Antibody Fv design against an actinomycete pyridoxamine 5'-phosphate oxidase

The target is pyridoxamine 5'-phosphate oxidase from Actinomycetes, or possibly one domain of it.

Target sequence: MSETLTGTAGDHPEFDDPPTDPIPLLRRWFDDAAENGVREPMAASLATVRDGGPSSRFVALKEVTDVGIIFATSAESPKGQDILANPKVAFNLYWPETMQQLRLVGRVEVLDDDEADRLFAARSRGARATTIVSEQSEPLWSEDELVARASELVASDDETPRPATQLGLHVVLDEVEFWLGDPDRLHRRLAYTKSESEWTSLRLQP

Starting Fv: VH: QVQLVESGGGLVKPGGSLRLSCAASGFTISDYEMTWIRQAPGQGLEWVSYINLGGSTIYYADSVKGRFTISRDNAKNSLFLQMNSLRVEDTAVYYCARVLAGGSLDVWGQGTTVTVSS VL: DIQMTQSPSSLSASVGDRVTITCRASQSYSLLLNWYQQKPGKAPKLLIYALGRLQSGVPSRFSGSGSGTDFTLTISSLQPEDFATYYCQQGPFSRKITFGQGTRLEIK

Computed backbone of the complex, before any changes:
Amino acid sequence: MSETLTGTAGDHPEFDDPPTDPIPLLRRWFDDAAENGVREPMAASLATVRDGGPSSRFVALKEVTDVGIIFATSAESPKGQDILANPKVAFNLYWPETMQQLRLVGRVEVLDDDEADRLFAARSRGARATTIVSEQSEPLWSEDELVARASELVASDDETPRPATQLGLHVVLDEVEFWLGDPDRLHRRLAYTKSESEWTSLRLQP
Amino acid sequence: QVQLVESGGGLVKPGGSLRLSCAASGFTISDYEMTWIRQAPGQGLEWVSYINLGGSTIYYADSVKGRFTISRDNAKNSLFLQMNSLRVEDTAVYYCARVLAGGSLDVWGQGTTVTVSS
Amino acid sequence: DIQMTQSPSSLSASVGDRVTITCRASQSYSLLLNWYQQKPGKAPKLLIYALGRLQSGVPSRFSGSGSGTDFTLTISSLQPEDFATYYCQQGPFSRKITFGQGTRLEIK
Repeated sequence: MSETLTGTAGDHPEFDDPPTDPIPLLRRWFDDAAENGVREPMAASLATVRDGGPSSRFVALKEVTDVGIIFATSAESPKGQDILANPKVAFNLYWPETMQQLRLVGRVEVLDDDEADRLFAARSRGARATTIVSEQSEPLWSEDELVARASELVASDDETPRPATQLGLHVVLDEVEFWLGDPDRLHRRLAYTKSESEWTSLRLQP
Repeated sequence: QVQLVESGGGLVKPGGSLRLSCAASGFTISDYEMTWIRQAPGQGLEWVSYINLGGSTIYYADSVKGRFTISRDNAKNSLFLQMNSLRVEDTAVYYCARVLAGGSLDVWGQGTTVTVSS
Repeated sequence: DIQMTQSPSSLSASVGDRVTITCRASQSYSLLLNWYQQKPGKAPKLLIYALGRLQSGVPSRFSGSGSGTDFTLTISSLQPEDFATYYCQQGPFSRKITFGQGTRLEIK
């Protein structure tokens, strides 16, 4: 992180008058980020629990629900295997253009087939084809062969149904932190914790 | 150490009711999907009921739908199964189990016996 | 509705044998199949989850595999403590958790 933040902060009244429920505010942060030119605002660092320590990588968040967030991954991938063994996850997002950070903590439920199919169908035909022909995180023996198989599927009349291994994952959140950077280091932090189905919020020092 | 302990089983006449309890220790029960599984004498495992993380989604086996109610009390760190209109075929050992993402049942209780007999 | 059919329903084997138990699903689910071991008077114990991943503390002689609708639990060299009943399971899918009917593994 540079010593001086260079993004442009918008107006954020939530730090002085926090809503009771963080989820609509989370949705607003995502919507505003897209409108304010943040690149890849749905890219999130996902941390999973793996024997021997933490494991992390980037994923693309797909939706904000009334209780959390949705993303997709292969059950055969290392991150999918981690989640199937331990559903506890964390996400971190940073938007340098607006000096905003999100910290999300929750637990995963696997979506039913109808919802997973809906998420898969919303992807481009090329993205669906790549998912069908790839074995995510396995060694690549021939890039040319992989590209050829994806192109062949895209060109065919065949339906591109979701592979059974492609999971839709619903993260039920229990912690959400909104962080707004300040070039003078007086960063604003609004942290939510859910207990007994009820959210509480607290302002934190930078 | 993660543990589940069932209680509340016993002998009851057909048409009667029982309430089973499942106490969790070593983890917070509301952080997990939970299920009840039963096993009649000499028979295989039969799923009974399921509750998701937030309690908003509940499923029942067709054989118990309308008669059994699964619930959770976070203050007691406990899962419950209210069983009404009991029938002889409900005679079984009842287990509670913790459900991980993807449906594996990684922690089981030792079971509580329900006998429905005239 | 998903149906899970195990075969055989009963199997006799000797210590040291390689044993294979199969589970057939009415629908294809390639990685969300689980296996349990149950001894008389005891609760079931998770052996294998997500098709082929061993639960902590389970000996490496146990393995799981499968493709399409056909799944297999293999014990590579049977030990005295492995005589038990074995169940496959999937769910919660389509509003259900489903078990196979079980396979009893007996000493020959």

The site centres on a helix bearing target Q81, I83, L84 and A85, the following P87 and K88, and a strand running from R107 to V110. Acidic target residues D112 to D114 lie to one side. Binder residues are marked HC for the heavy chain or LC for the light chain, and are numbered sequentially along each chain, not by an antibody scheme. All structures here are predicted, and the binding outcomes are computed from them, not measured.

In the starting design, HC L53 lies against target R107, E109 and V172, HC D31 forms a salt bridge with target R107, and HC A101 meets target V108. LC L32 rests on target L84 and L167. This design is the first reference, meaning the best design so far, from which each variant is made and against which it is judged.

HC S104I + LC Y29N is predicted to be harmful to binding. HC I104 settles against target L84, which the serine only grazes, but LC N29 gives up the tyrosine's hydrogen bond to target D113. LC Y49 also loses contact with target A85. The losses may outweigh the added packing, though neither mutation is tested alone. The reference stands.

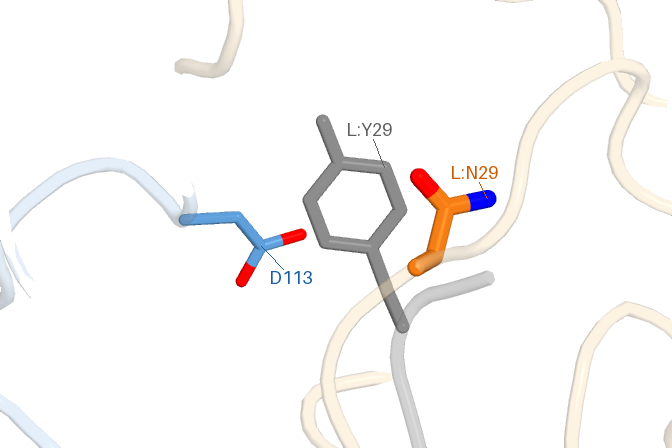
LC Y29N beside target D113, with the old binder laid onto the new pose, the old side chain in gray, the new in orange and the target in blue. Throughout, dashed lines are the polar contacts of just the one model drawn; a bond that most other predictions lack is treated as absent in the text.

With HC L53Y + HC G102I, affinity will probably decrease sharply. In the reference, HC L53 sits on the target strand and HC G102 lightly brushes target L84 and V110. The variant cannot be placed reliably, so its contacts are unknown. Both mutations add bulk, and crowding at either position is plausible. Neither is kept.

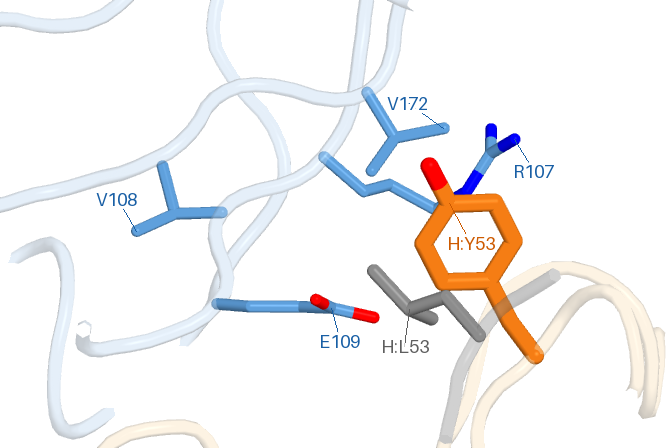
HC L53Y with target R107, V108, E109 and V172, the variant laid onto the earlier design's pose.

The LC R53N variant's predicted affinity is roughly maintained. Asparagine preserves the hydrogen bond to target Q81 without the arginine's packing, while new contacts appear nearby, including LC L32 against target V110. A long, positive side chain therefore seems dispensable here. The reference keeps its arginine.

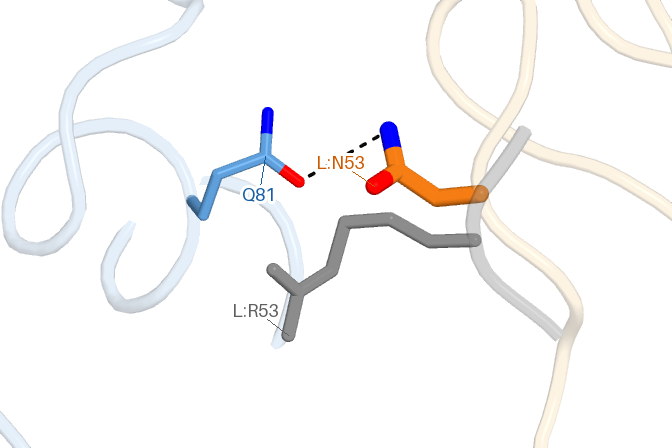
LC R53N beside target Q81.

The HC L100T + LC L31E variant's affinity probably sinks far below that of the reference. Beforehand, HC L100 skims target L84, A85 and P87, and LC L31 rests on target T165. Afterwards there is no dependable model of the complex. Trading leucines for polar groups may cost hydrophobic contact, and the glutamate would sit near acidic target E76. Both leucines stay.

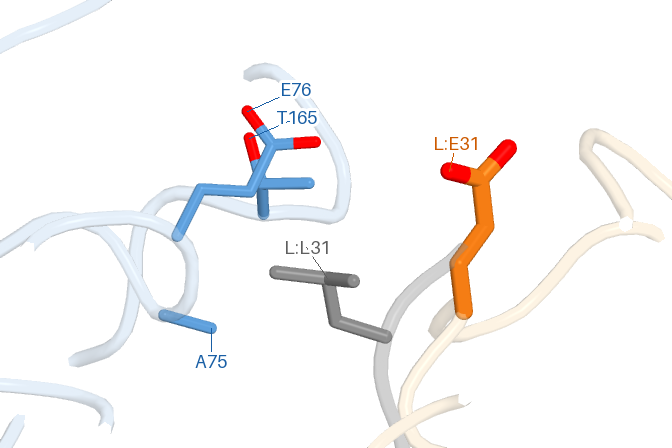
LC L31E with target A75, E76 and T165, the variant laid onto the earlier design's pose.

Built from the reference, HC L53F + LC F93G is predicted to be the stronger binder. HC F53 loses the leucine's backbone hydrogen bond to target E109, but keeps its packing and extends it to target V108. LC F93 has no consistent contact, while LC G93 just reaches target D112 and D113. HC D31 also gains contact with target K88. The flat ring may cover the strand better, or removing light chain bulk may ease the approach. Both mutations enter the reference.

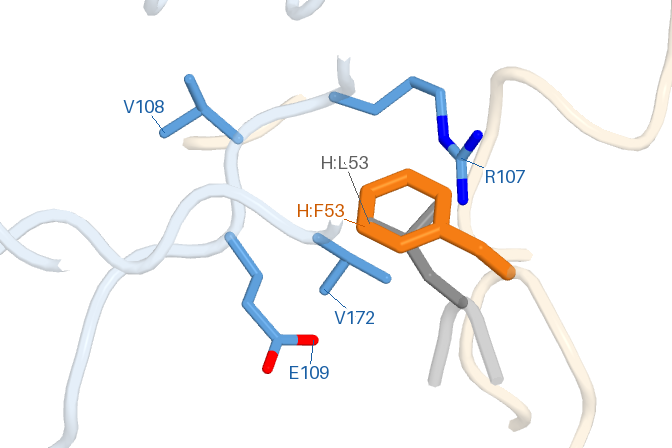
HC L53F with target R107, V108, E109 and V172.

HC E33M + LC R95P is computed to be of little consequence for binding. Methionine turns a close approach of like charges into packing against target E109, and LC position 95 has no lasting contact either way. However, HC F53 stops packing against target E109, as does HC D31 against target R107, which may cancel any benefit. The pair is not carried forward.

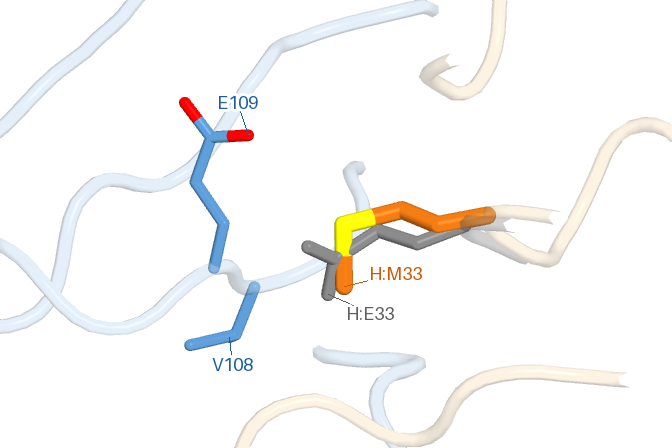
HC E33M beside target V108 and E109.

In the event of HC F53W, affinity is expected to fall steeply. Tryptophan still lies against target R107 and V172 but loses the phenylalanine's contact with target V108 and E109. The double ring is probably too large to settle on this stretch of strand, and a new salt bridge from HC D31 to target K88 does not compensate. Phenylalanine stays.

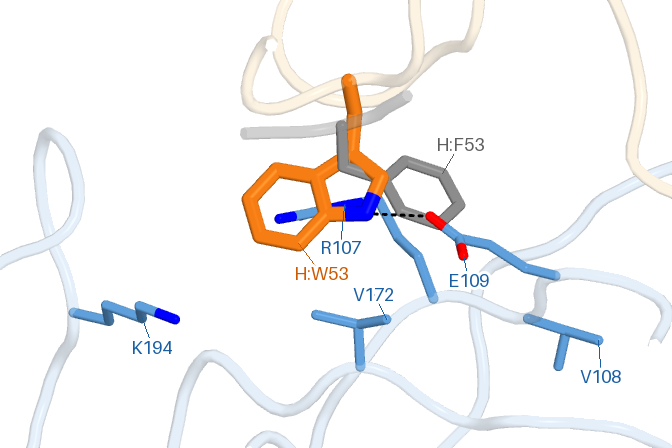
HC F53W with target R107, V108, E109, V172 and K194.

The LC Y29K variant's modelled affinity increases. The tyrosine leans on target D113, whereas the lysine hardly reaches it, so direct contact does not explain the gain. A positive charge plausibly suits the acidic patch around target D113 and D114, even at some distance. Elsewhere, HC D31 gains a salt bridge with target K88. This variant becomes the reference.

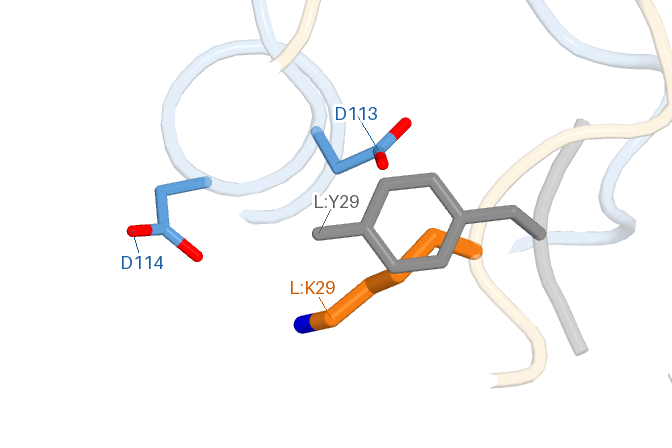
LC Y29K beside target D113 and D114.

With LC L32F, affinity probably drops below that of the reference. Phenylalanine retains the leucine's contacts with target L84 and L167 and adds target A75, but HC N52 loses its hydrogen bond to target E109. The larger side chain may shift the Fv enough to disturb the fit elsewhere. Leucine is retained.

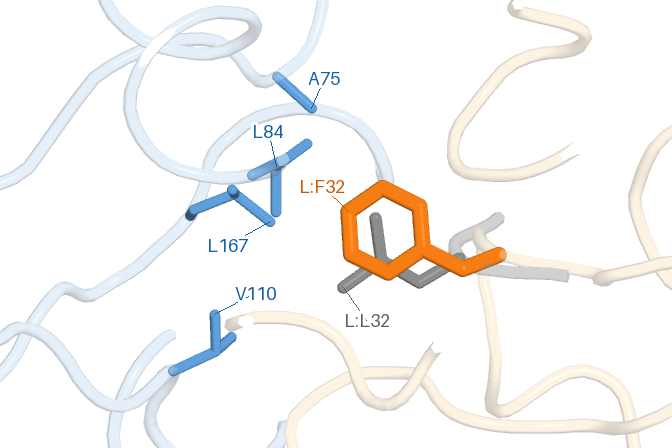
LC L32F with target A75, L84, V110 and L167.

Compared with the reference, HC Y32V + HC F53D is predicted to be much the weaker binder. It removes the rings that cover target P87 and the target strand around E109, and no trustworthy pose emerges. Lost packing and repulsion between the new aspartate and target E109 are both plausible causes, and they cannot be separated here. The reference is unchanged.

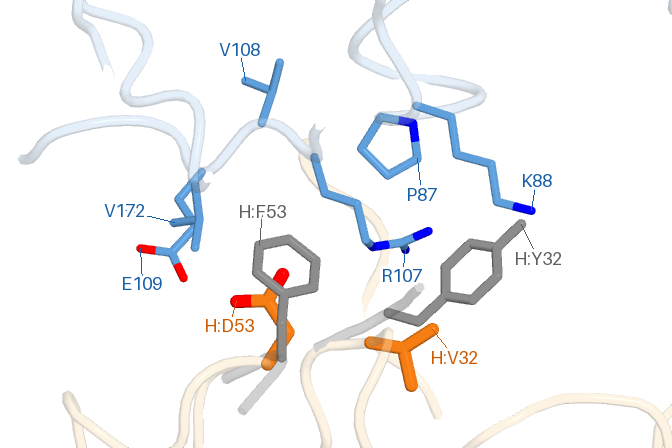
HC F53D and HC Y32V with target P87, K88, R107, V108, E109 and V172.

HC S30E is expected to harm binding. Both residues make the same backbone hydrogen bond to target R107, so the contacts offer no explanation. One possibility is that another negative charge, next to HC D31 and near target E196, is unwelcome despite the basic residues nearby. Serine stays.

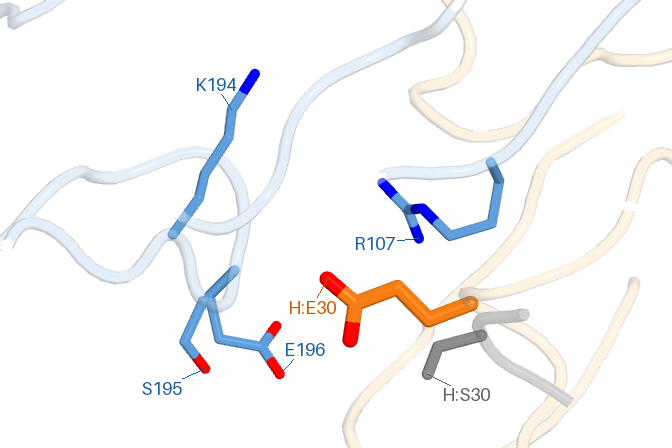
HC S30E with target R107, K194, S195 and E196.

With HC D31M + HC L100P, affinity will probably decrease greatly. In the reference, HC D31 pairs with target K88 and HC L100 lies on target A85, while the variant's placement is too uncertain to read. Methionine cannot form the salt bridge, and proline may distort CDR-H3, so either could be responsible. Both are discarded.

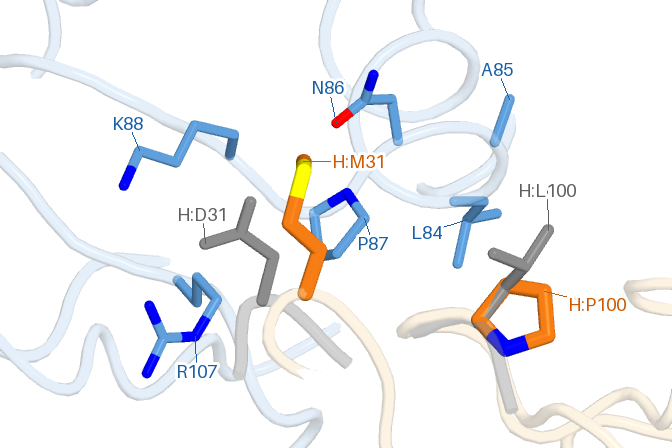
HC D31M and HC L100P with target L84, A85, P87, K88 and R107.

The HC S56D + LC R53T variant's computed affinity decreases. HC position 56 makes no stable contact before or after. LC T53 hydrogen bonds to target Q81, replacing the arginine's packing there and its bond to the backbone of target A75. HC N52 also loses its bond to target E109. Since asparagine is tolerated at LC position 53 in an earlier background, losing arginine may not be the whole cause, and the added acid in CDR-H2 could contribute. The reference holds.

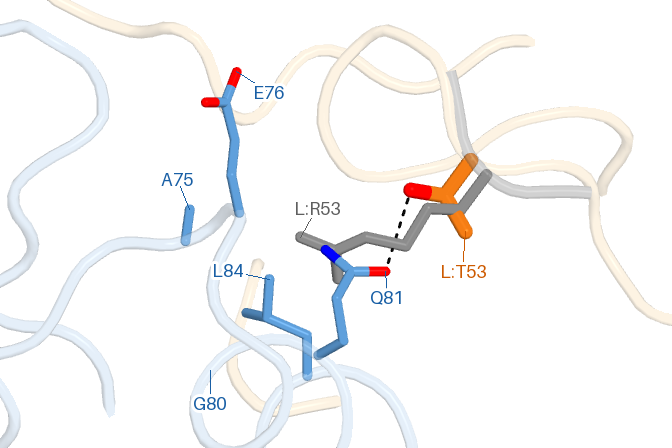
LC R53T with target A75, E76, G80, Q81 and L84.

The HC F53S + LC S30N variant's affinity probably stays level with that of the reference. HC S53 exchanges most of the ring's packing for hydrogen bonds to target R107 and E109. LC N30 bonds to target D113, which the serine only brushes, while HC A101 loses its packing against target I83 and L84. Polar gains appear to balance hydrophobic losses across the pair. Neither mutation is adopted.

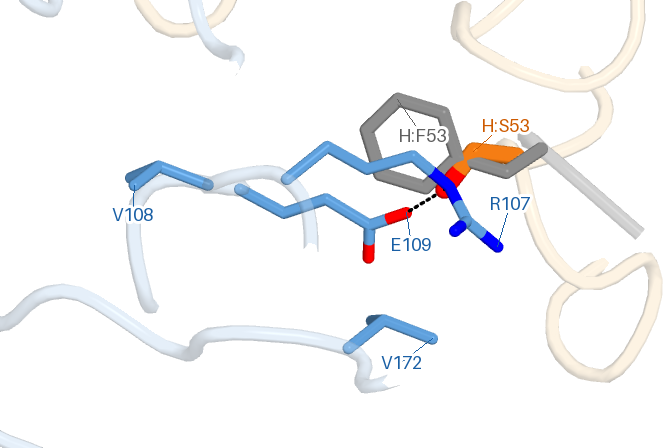
HC F53S with target R107, V108, E109 and V172.

Made from the reference, HC A101P is modelled as the stronger binder. Alanine touches target I83 and L84, and proline keeps these while reaching target P87 and V108. Its ring seems to fill the hydrophobic space between helix and strand, and it may also steady CDR-H3. LC R53 gains a hydrogen bond to target Q81. The proline joins the reference.

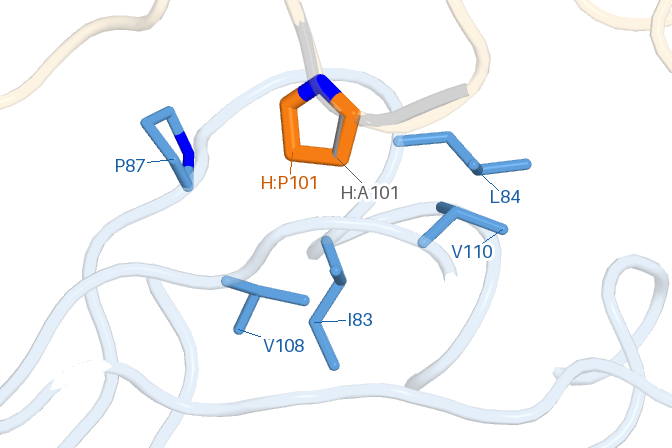
HC A101P with target I83, L84, P87, V108 and V110.

HC P101T is predicted to be severely harmful to binding. Threonine still meets target I83, L84 and V108 and adds a hydrogen bond to the backbone of target I83, but it loses target P87. So large a drop with so much contact preserved suggests that proline's shape or rigidity matters more than an added polar bond. Proline stays.

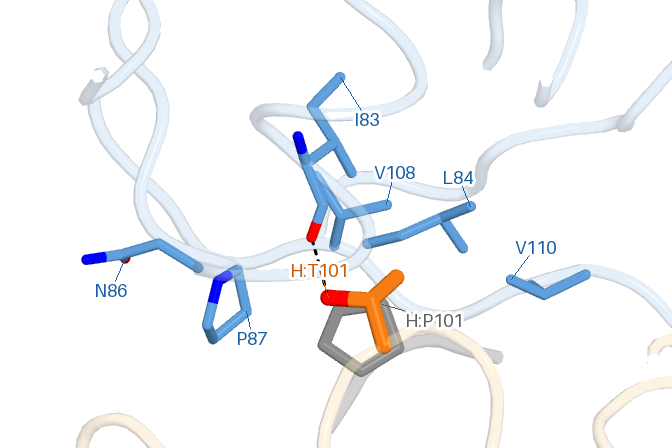
HC P101T with target I83, L84, N86, P87, V108 and V110.

The best design overall carries HC L53F + HC A101P + LC Y29K + LC F93G. It is predicted to bind far better than the starting Fv, and its interface is modelled with confidence.

Final Fv: VH: QVQLVESGGGLVKPGGSLRLSCAASGFTISDYEMTWIRQAPGQGLEWVSYINFGGSTIYYADSVKGRFTISRDNAKNSLFLQMNSLRVEDTAVYYCARVLPGGSLDVWGQGTTVTVSS VL: DIQMTQSPSSLSASVGDRVTITCRASQSKSLLLNWYQQKPGKAPKLLIYALGRLQSGVPSRFSGSGSGTDFTLTISSLQPEDFATYYCQQGPGSRKITFGQGTRLEIK

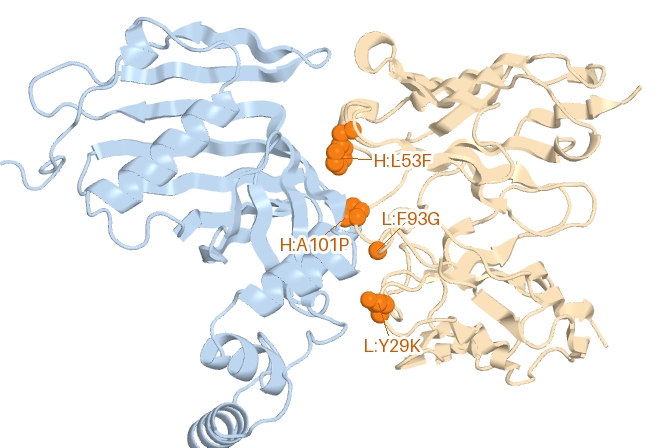
The whole final complex, with the target in pale blue, the binder in pale orange and the side chains that differ from the start as orange spheres.

The predictions favor a closely fitted hydrophobic centre. Proline is the best residue tried at HC position 101, against target I83, L84, P87 and V108. Leucine is preferred to phenylalanine at LC position 32, on target L84 and L167. At HC position 53, phenylalanine covers the target strand well, although its gain is shared with LC F93G, and a hydrogen-bonding serine does about as well when paired with LC S30N. HC Y32, HC L100 and LC L31 supply the surrounding packing and seem worth keeping, though they are only changed in paired mutations.

Around that centre, the predictions favor complementary charge. LC position 29 does best with lysine, which forms a salt bridge with target D114 in the final model, and HC D31 pairs with target K88. LC position 53 accepts arginine or asparagine as a partner for target Q81. The predictions argue directly against tryptophan at HC position 53, threonine at HC position 101 and glutamate at HC position 30. New acidic residues deserve caution generally: every variant that introduces one is predicted to bind more weakly, though most also carry a second mutation.